User: What is the starting design, and how does it sit on its target?
The target, a carrier domain-containing protein from an Anaerolineales bacterium: MTDISQLTDYLTNNLLKDKGAVALAPDDNLLLSGLLSSLDVVRLVSHLEGENGIKIKPGEITLKNFKTINAIVQFIERKAAITA
The starting nanobody, numbered sequentially along its chain: QVQLVESGGGLVQAGGSLRLSCAASGRTSSLYVVGWFRQAPGKEREIVGAIYLEDGETYYADSVRGRVTISRDYAQNTVYLQMNSLKPEDTAVYYCAADEEDFIVFNYSINDLRYWGQGTQVTVSS

Predicted structure:
């Protein structure tokens, strides 16, 4: 299961590596900050689906679920708990 | 049906503070989220921040982080936007908006809220 440390590392070392030394805290705003492009969000969703063996619906890609690293981790935990 | 009315706008000097109010009436028990937006002349409307009514969690755009606070008064069905350290760049019409559902960020539309107020003018002079 993706945790805070793993997601932080993925964001800083993969998606955001070309944007310089980006330090992310678990409650930093990922969406309204402009930090992630639309393509970055698509890649992030695909990464989470693959790492956790889950399917994320477009309607689940909401501000509350994806606004921060903490929010994403909590969403993945809820999603994994109810996946049949 | 939900009606939203903003108030508290006005003229303020740079560095000053202002509190805006968003009073909700009608079928307000179904509301999930309230957002504050602003639109300066000739610019696109942008989100300032939001509050989630179930748990009180708040959310702020980077352009205003550290200078604004969103709070609510359950008894009066009112959401507030406290703005401090105001700058001339904050001059805009400010809107509150609300919905029974969260923002959908896929396809870059985060201002698809169902209910909107009429707006209140904030003017920050130097």
């Amino acid at each position: 299961m993706t945790d805070i440390s793993q997601l932080t590392d993925y964001l800083t070392n993969n998606l955001l590596k070309d944007k310089g030394a980006v330090a992310l805290a678990p409650d930093d705003n990922l969406l309204l900050s402009g930090l992630l492009s639309s393509l970055d969000v698509v890649r992030l969703v695909s990464h989470l689906e693959g790492e956790n063996g889950i399917k994320i619906k477009p309607g689940e890609i909401t501000l509350k679920n994806f606004k921060t690293i903490n929010a994403i981790v909590q969403f993945i935990e809820r999603k994994a708990a109810i996946t049949a | 049906q939900v009606q939203l009315v903003e108030s508290g706008g006005g003229l303020v000097q740079a560095g000053g503070s202002l509190r805006l109010s968003c009073a909700a009436s009608g079928r307000t028990s179904s509301l999930y989220v309230v957002g504050w937006f602003r639109q300066a002349p000739g610019k696109e409307r942008e989100i300032v921040g939001a509050i989630y009514l179930e748990d009180g969690e708040t959310y702020y755009a980077d352009s205003v982080r550290g200078r604004v606070t969103i709070s609510r008064d359950y008894a009066q069905n009112t959401v507030y936007l406290q703005m401090n350290s105001l700058k001339p760049e904050d001059t805009a019409v400010y809107y509150c908006a609300a919905d029974e559902e969260d923002f959908i960020v896929f396809n870059y539309s985060i201002n698809d809220l169902r209910y909107w107020g009429q707006g209140t003018q904030v003017t920050v002079s130097s």

Reply: The structures here are computed models, so every effect on binding is a prediction too. The binder's CDR3 lies along target residues 59 to 64, with Phe103 and Val105 forming backbone hydrogen bonds to Leu63 and Ile61. In CDR2, Asp55 and Glu57 form salt bridges with target Lys64, and Glu57 also with Lys67. Framework Ile47 rests against target Leu32.

User: What does Y52F+F106I do?

Reply: It is predicted to improve binding and becomes the template, the design to build on. The pose shifts. In CDR2, Tyr52 lay against target Lys64, whereas Phe52 meets Leu32, Leu63 and Lys67, a largely nonpolar patch that may suit a ring without a hydroxyl. In CDR3, Ile106 keeps the old contacts with target Val42 and Ile61. Binder Tyr32 and Val33 now reach Leu63, while Asp55 loses its salt bridge. Neither substitution can be credited alone.

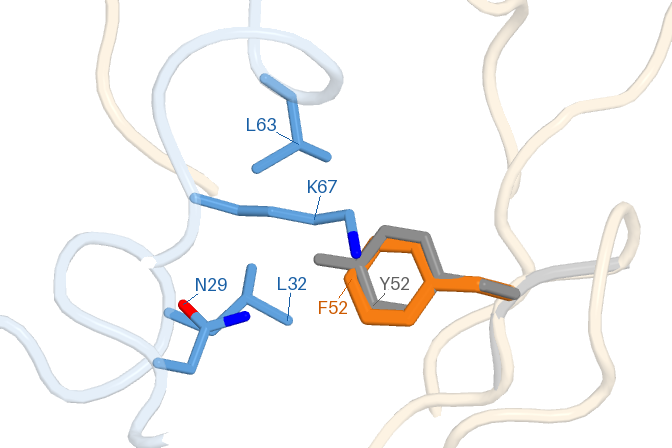
Y52F near target Leu32, Leu63 and Lys67, with the old side chain gray (overlaid on the new pose), the new one orange and target residues blue. In every panel, a dashed line is a polar contact in that particular model; a bond that most other predictions lack is treated as absent in the text.

User: And F52H+V105Y?

Reply: This mutant is far inferior by the score, with no reliable docking. Histidine brings polarity to Phe52's patch, and tyrosine may be too big for Val105's place among target Leu31, Ile61, Thr62 and Leu63.

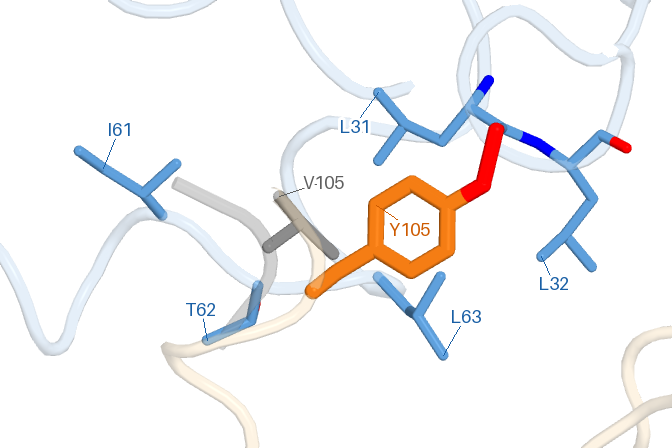
V105Y beside target Leu31, Ile61, Thr62 and Leu63.

User: How about V33K+E101D?

Reply: It is predicted to impair binding severely, and the placement becomes uncertain. Lysine puts a charge where CDR1's Val33 touched target Leu63. Aspartate keeps the charge of CDR3's Glu101 but may be too short for its salt bridge to target Lys64.

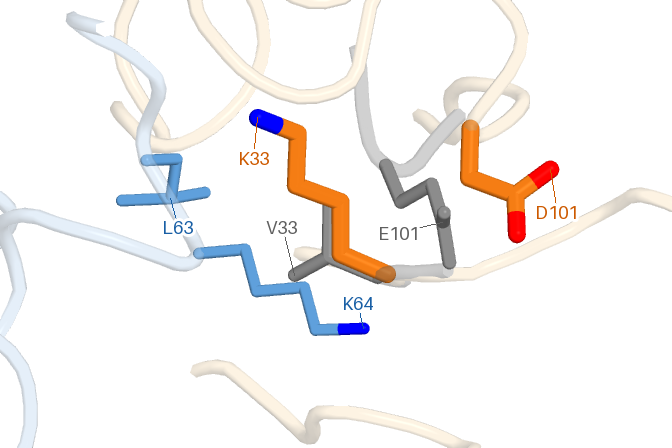
V33K+E101D overlaid on the template's pose, near target Leu63 and Lys64.

User: What happens with F52P+D102L?

Reply: Predicted binding diminishes sharply, with no dependable pose. Proline removes the ring that covered target Leu32 and Leu63, and may distort CDR2. Binder Asp102 only grazes target Thr62 in the template, so its contacts explain little.

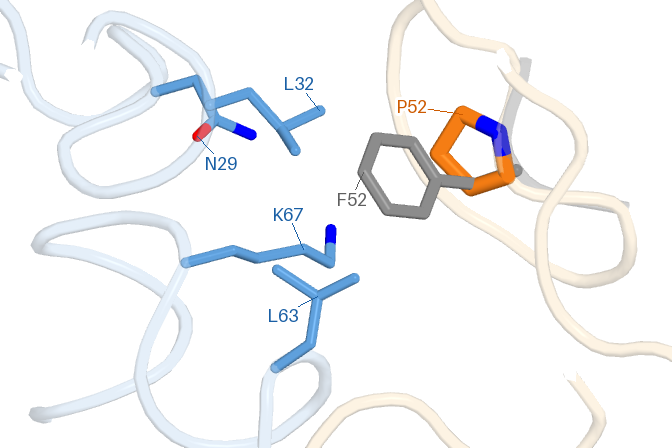
F52P overlaid on the template's pose, near target Leu32, Leu63 and Lys67.

User: What about V33I+Y108T?

Reply: This is superior by the score and becomes the template. Ile33 keeps valine's contact with target Leu63 and reaches Leu32 too, plausibly through its extra carbon. CDR3 position 108 just brushes target Ser38 before and after, and binder Tyr32 gains a hydrogen bond to target Lys67. The contacts point to Ile33, though it is not tested alone.

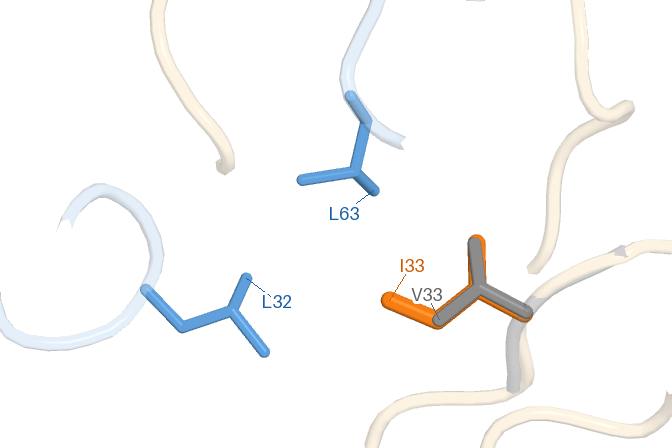
V33I beside target Leu32 and Leu63.

User: And Y59S+F103T?

Reply: The pair is predicted to impair binding greatly, leaving the pose unresolved. Binder Tyr59 covered target Asn29, Leu32 and Ser33, and Phe103 lay against Leu63. Small polar side chains probably cannot replace those broad rings.

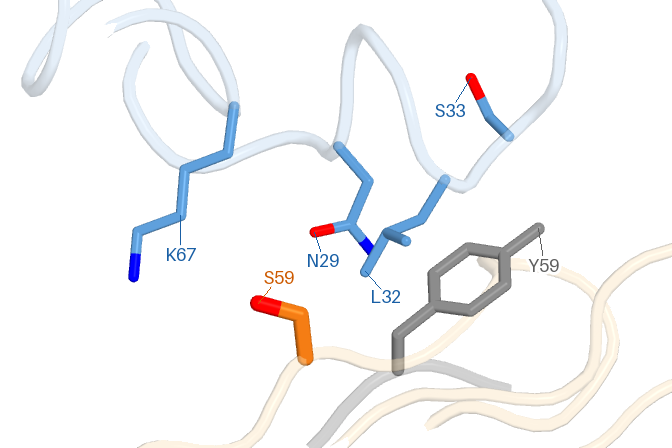
Y59S near target Asn29, Leu32 and Ser33.

User: How does F52I+E54S fare?

Reply: It is much inferior by the score and finds no convincing placement. Isoleucine is hydrophobic but lacks Phe52's flat face, and serine cannot keep the salt bridge from CDR2's Glu54 to target Lys64. Either loss could matter.

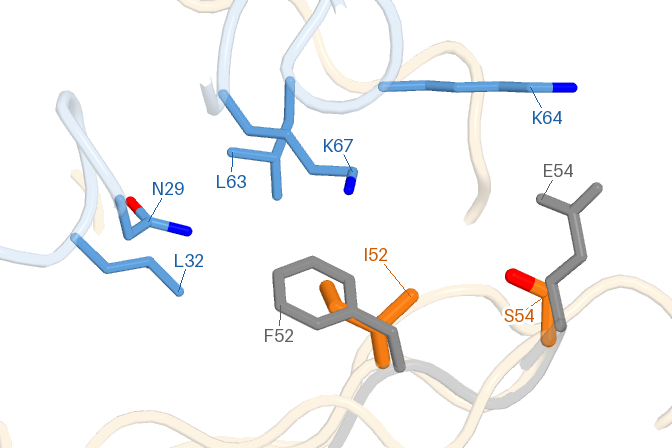
F52I+E54S near target Leu32, Leu63, Lys64 and Lys67.

User: What does Y59R+E101Q do?

Reply: It is predicted to diminish binding greatly, with no trustworthy pose. Arginine replaces the ring beside target Leu32 with a flexible, charged chain. Glutamine keeps Glu101's shape but loses the charge that paired with target Lys64.

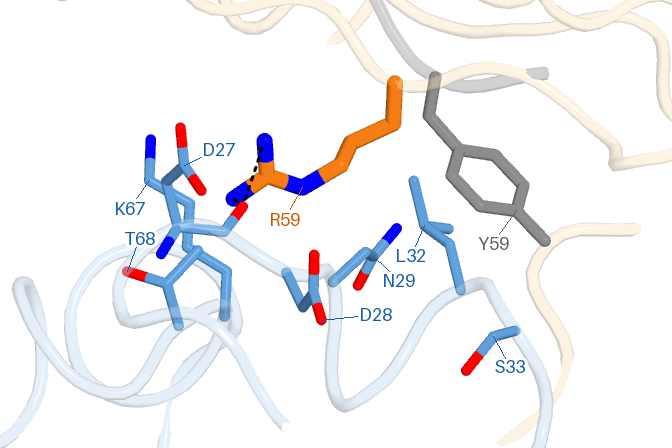
Y59R near target Asp27, Asn29, Leu32 and Ser33.

User: And E54Q+E101W?

Reply: Predicted binding is badly impaired, and docking is unreliable. Both glutamates formed salt bridges with target Lys64, and neither replacement can, which suggests that this lysine needs an acidic partner.

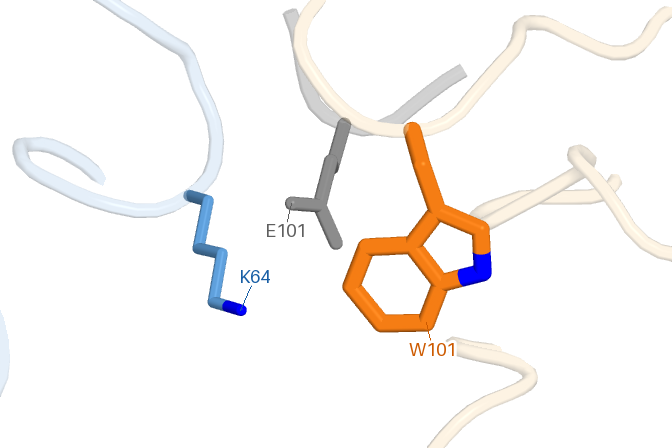
E101W overlaid on the template's pose, near target Lys64.

User: How about V105F+N107L?

Reply: By the score it is far inferior, without a settled pose. Like tyrosine earlier, phenylalanine may crowd Val105's site and disturb its backbone hydrogen bond to target Ile61. Binder Asn107 hardly reached target Ser38, so leucine's role is unclear.

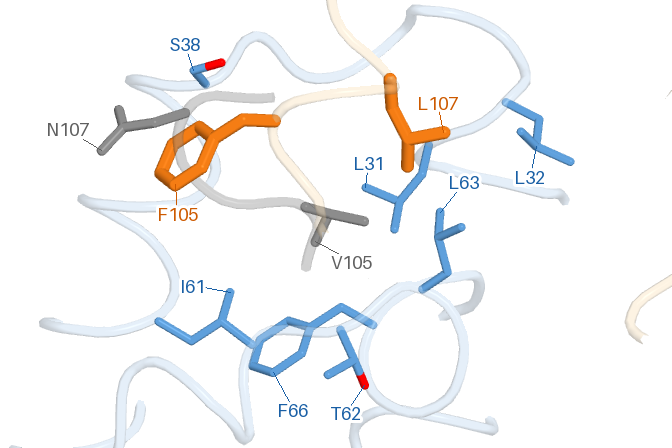
V105F+N107L near target Leu31, Ser38, Ile61 and Leu63.

User: What happens with F103H+V105Q?

Reply: A large drop in binding is predicted, and the placement is doubtful. Both CDR3 side chains become polar where they lay against target Leu63. Backbone hydrogen bonds remain chemically possible, but may need nonpolar packing to hold them in place.

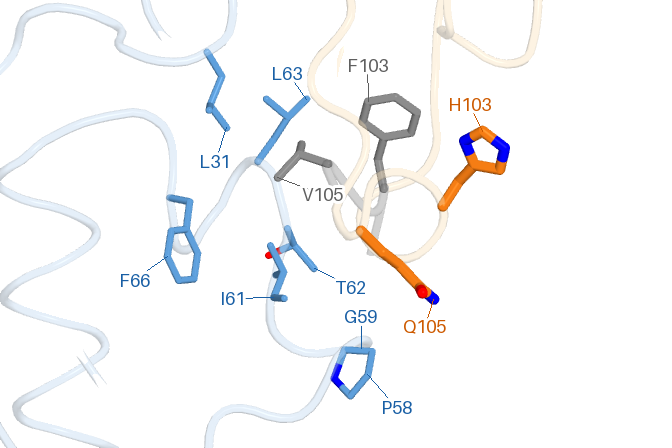
F103H+V105Q near target Leu31, Ile61 and Leu63.

User: And E54D+I106S?

Reply: This is predicted to impair binding heavily, although a pose persists. Asp54 still forms the salt bridge with target Lys64. Ser106, however, gives up isoleucine's contacts with target Val42 and Ile61 and only skims Ser38, making lost hydrophobic packing the likelier cause.

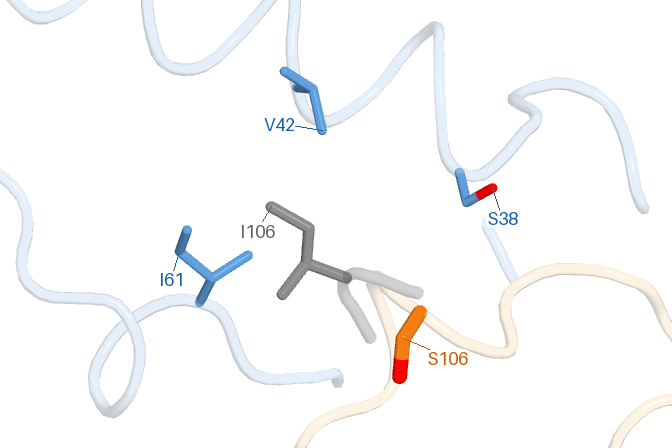
I106S near target Ser38, Val42 and Ile61.

User: What about Y59L+D102N?

Reply: It is greatly inferior by the score, with no credible docking. Leucine may not span target Asn29, Leu32 and Ser33 as Tyr59 did. Binder Asp102 has almost no target contact, though losing its charge could affect the loop.

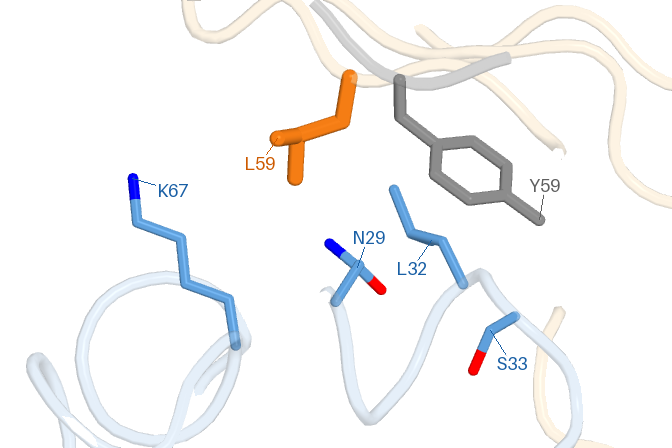
Y59L near target Asn29, Leu32 and Ser33.

User: How does Y59I+I104T do?

Reply: Binding is predicted to diminish steeply, and the pose is again uncertain. Isoleucine removes the aromatic ring at 59, as serine, arginine and leucine did. Threonine puts a smaller, more polar group where CDR3's Ile104 touched target Gly59.

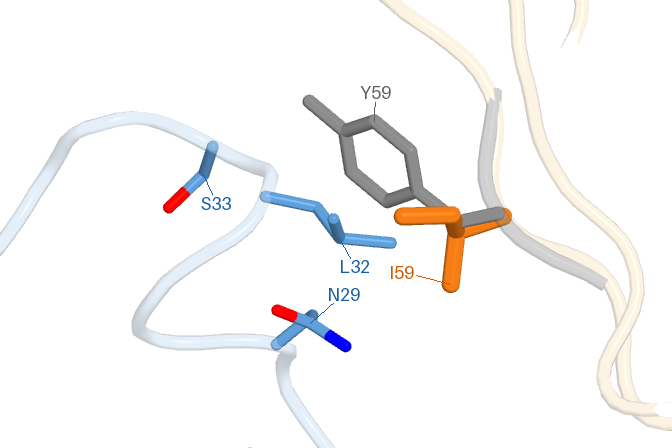
Y59I overlaid on the template's pose, near target Asn29, Leu32 and Ser33.

User: And E101M+F103Y?

Reply: The mutant is predicted to impair binding strongly and cannot be placed reliably. Methionine forfeits the salt bridge to target Lys64, while tyrosine adds a hydroxyl to the ring lying against Leu63. Their effects cannot be separated.

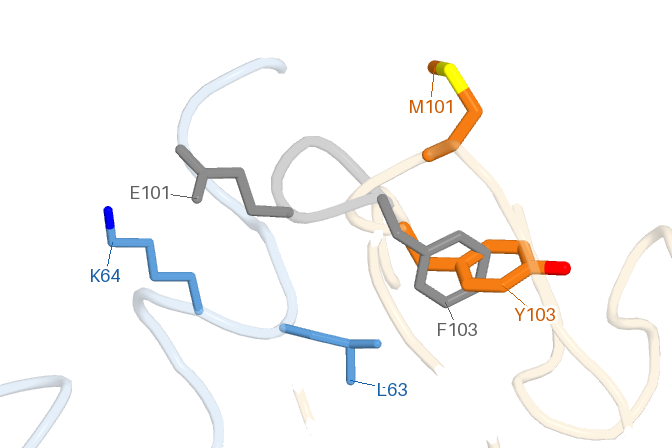
E101M+F103Y near target Leu63 and Lys64.

User: What does Y32F+A50T do?

Reply: It is far inferior by the score, with an unresolved pose. Phenylalanine could still lie against target Leu63 and Lys64, but lacks Tyr32's hydroxyl, the likely partner of Lys67. In CDR2, threonine adds bulk where Ala50 grazed target Leu32, and might crowd it.

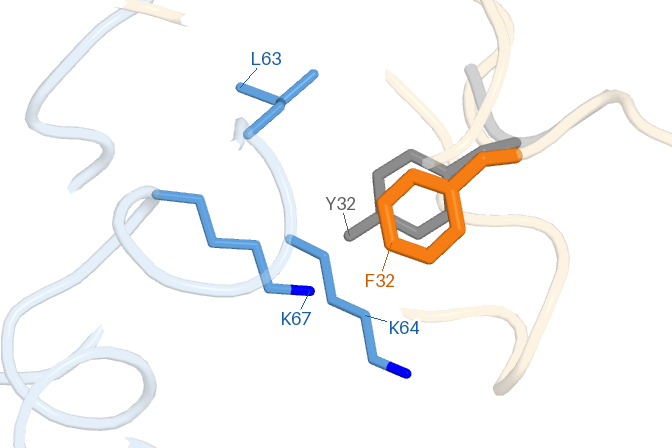
Y32F near target Leu63, Lys64 and Lys67.

User: How about E57S+I104T?

Reply: This is predicted to boost binding and becomes the template. Binder Glu57, originally paired with lysines, sits near target Asp27 in the previous template. Ser57 makes no lasting contact but probably relieves that repulsion. Thr104 still touches target Gly59, and its acceptance here suggests that Y59I drove the earlier decline.

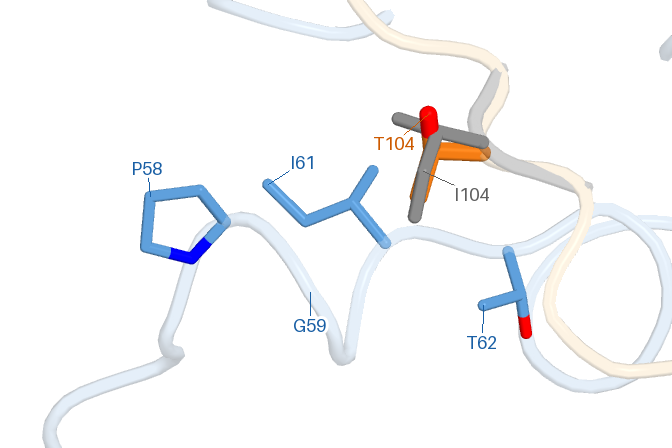
I104T near target Pro58, Gly59, Ile61 and Thr62.

User: Which design is best overall?

Reply: The one carrying Y52F+F106I+V33I+Y108T+E57S+I104T. It is far superior to the start by the score, though its modeled interface is only moderately certain.
Its sequence: QVQLVESGGGLVQAGGSLRLSCAASGRTSSLYIVGWFRQAPGKEREIVGAIFLEDGSTYYADSVRGRVTISRDYAQNTVYLQMNSLKPEDTAVYYCAADEEDFTVINTSINDLRYWGQGTQVTVSS

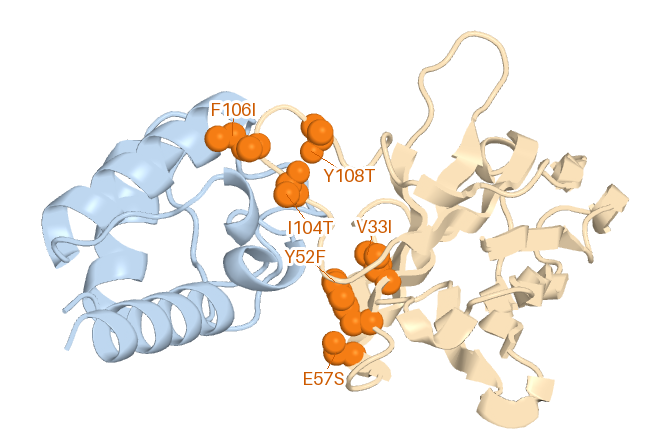
The whole final complex, with the target pale blue, the binder pale orange and side chains that differ from the start as orange spheres.

User: So what does this target want from a binder?

Reply: The predictions favor nonpolar cover for target Leu32 and Leu63, supplied by binder Ile33, Phe52 and Phe103, with Ile47 and Ile110 also on Leu32 and Tyr59 spanning its neighbors. CDR3 keeps its backbone hydrogen bonds to target Ile61 and Leu63, with a compact valine at 105 and a hydrophobic side chain at 106 against target Val42. Acids at binder 54 and 101 pair with target Lys64, and Tyr32 hydrogen-bonds to Lys67.

They disfavor losing the rings at 52 and 59, bulk or polarity at 105, polarity at 103 or 106, shortening or neutralizing Glu101, and an acid facing target Asp27. Since every substitution comes paired with another, each preference remains an inference.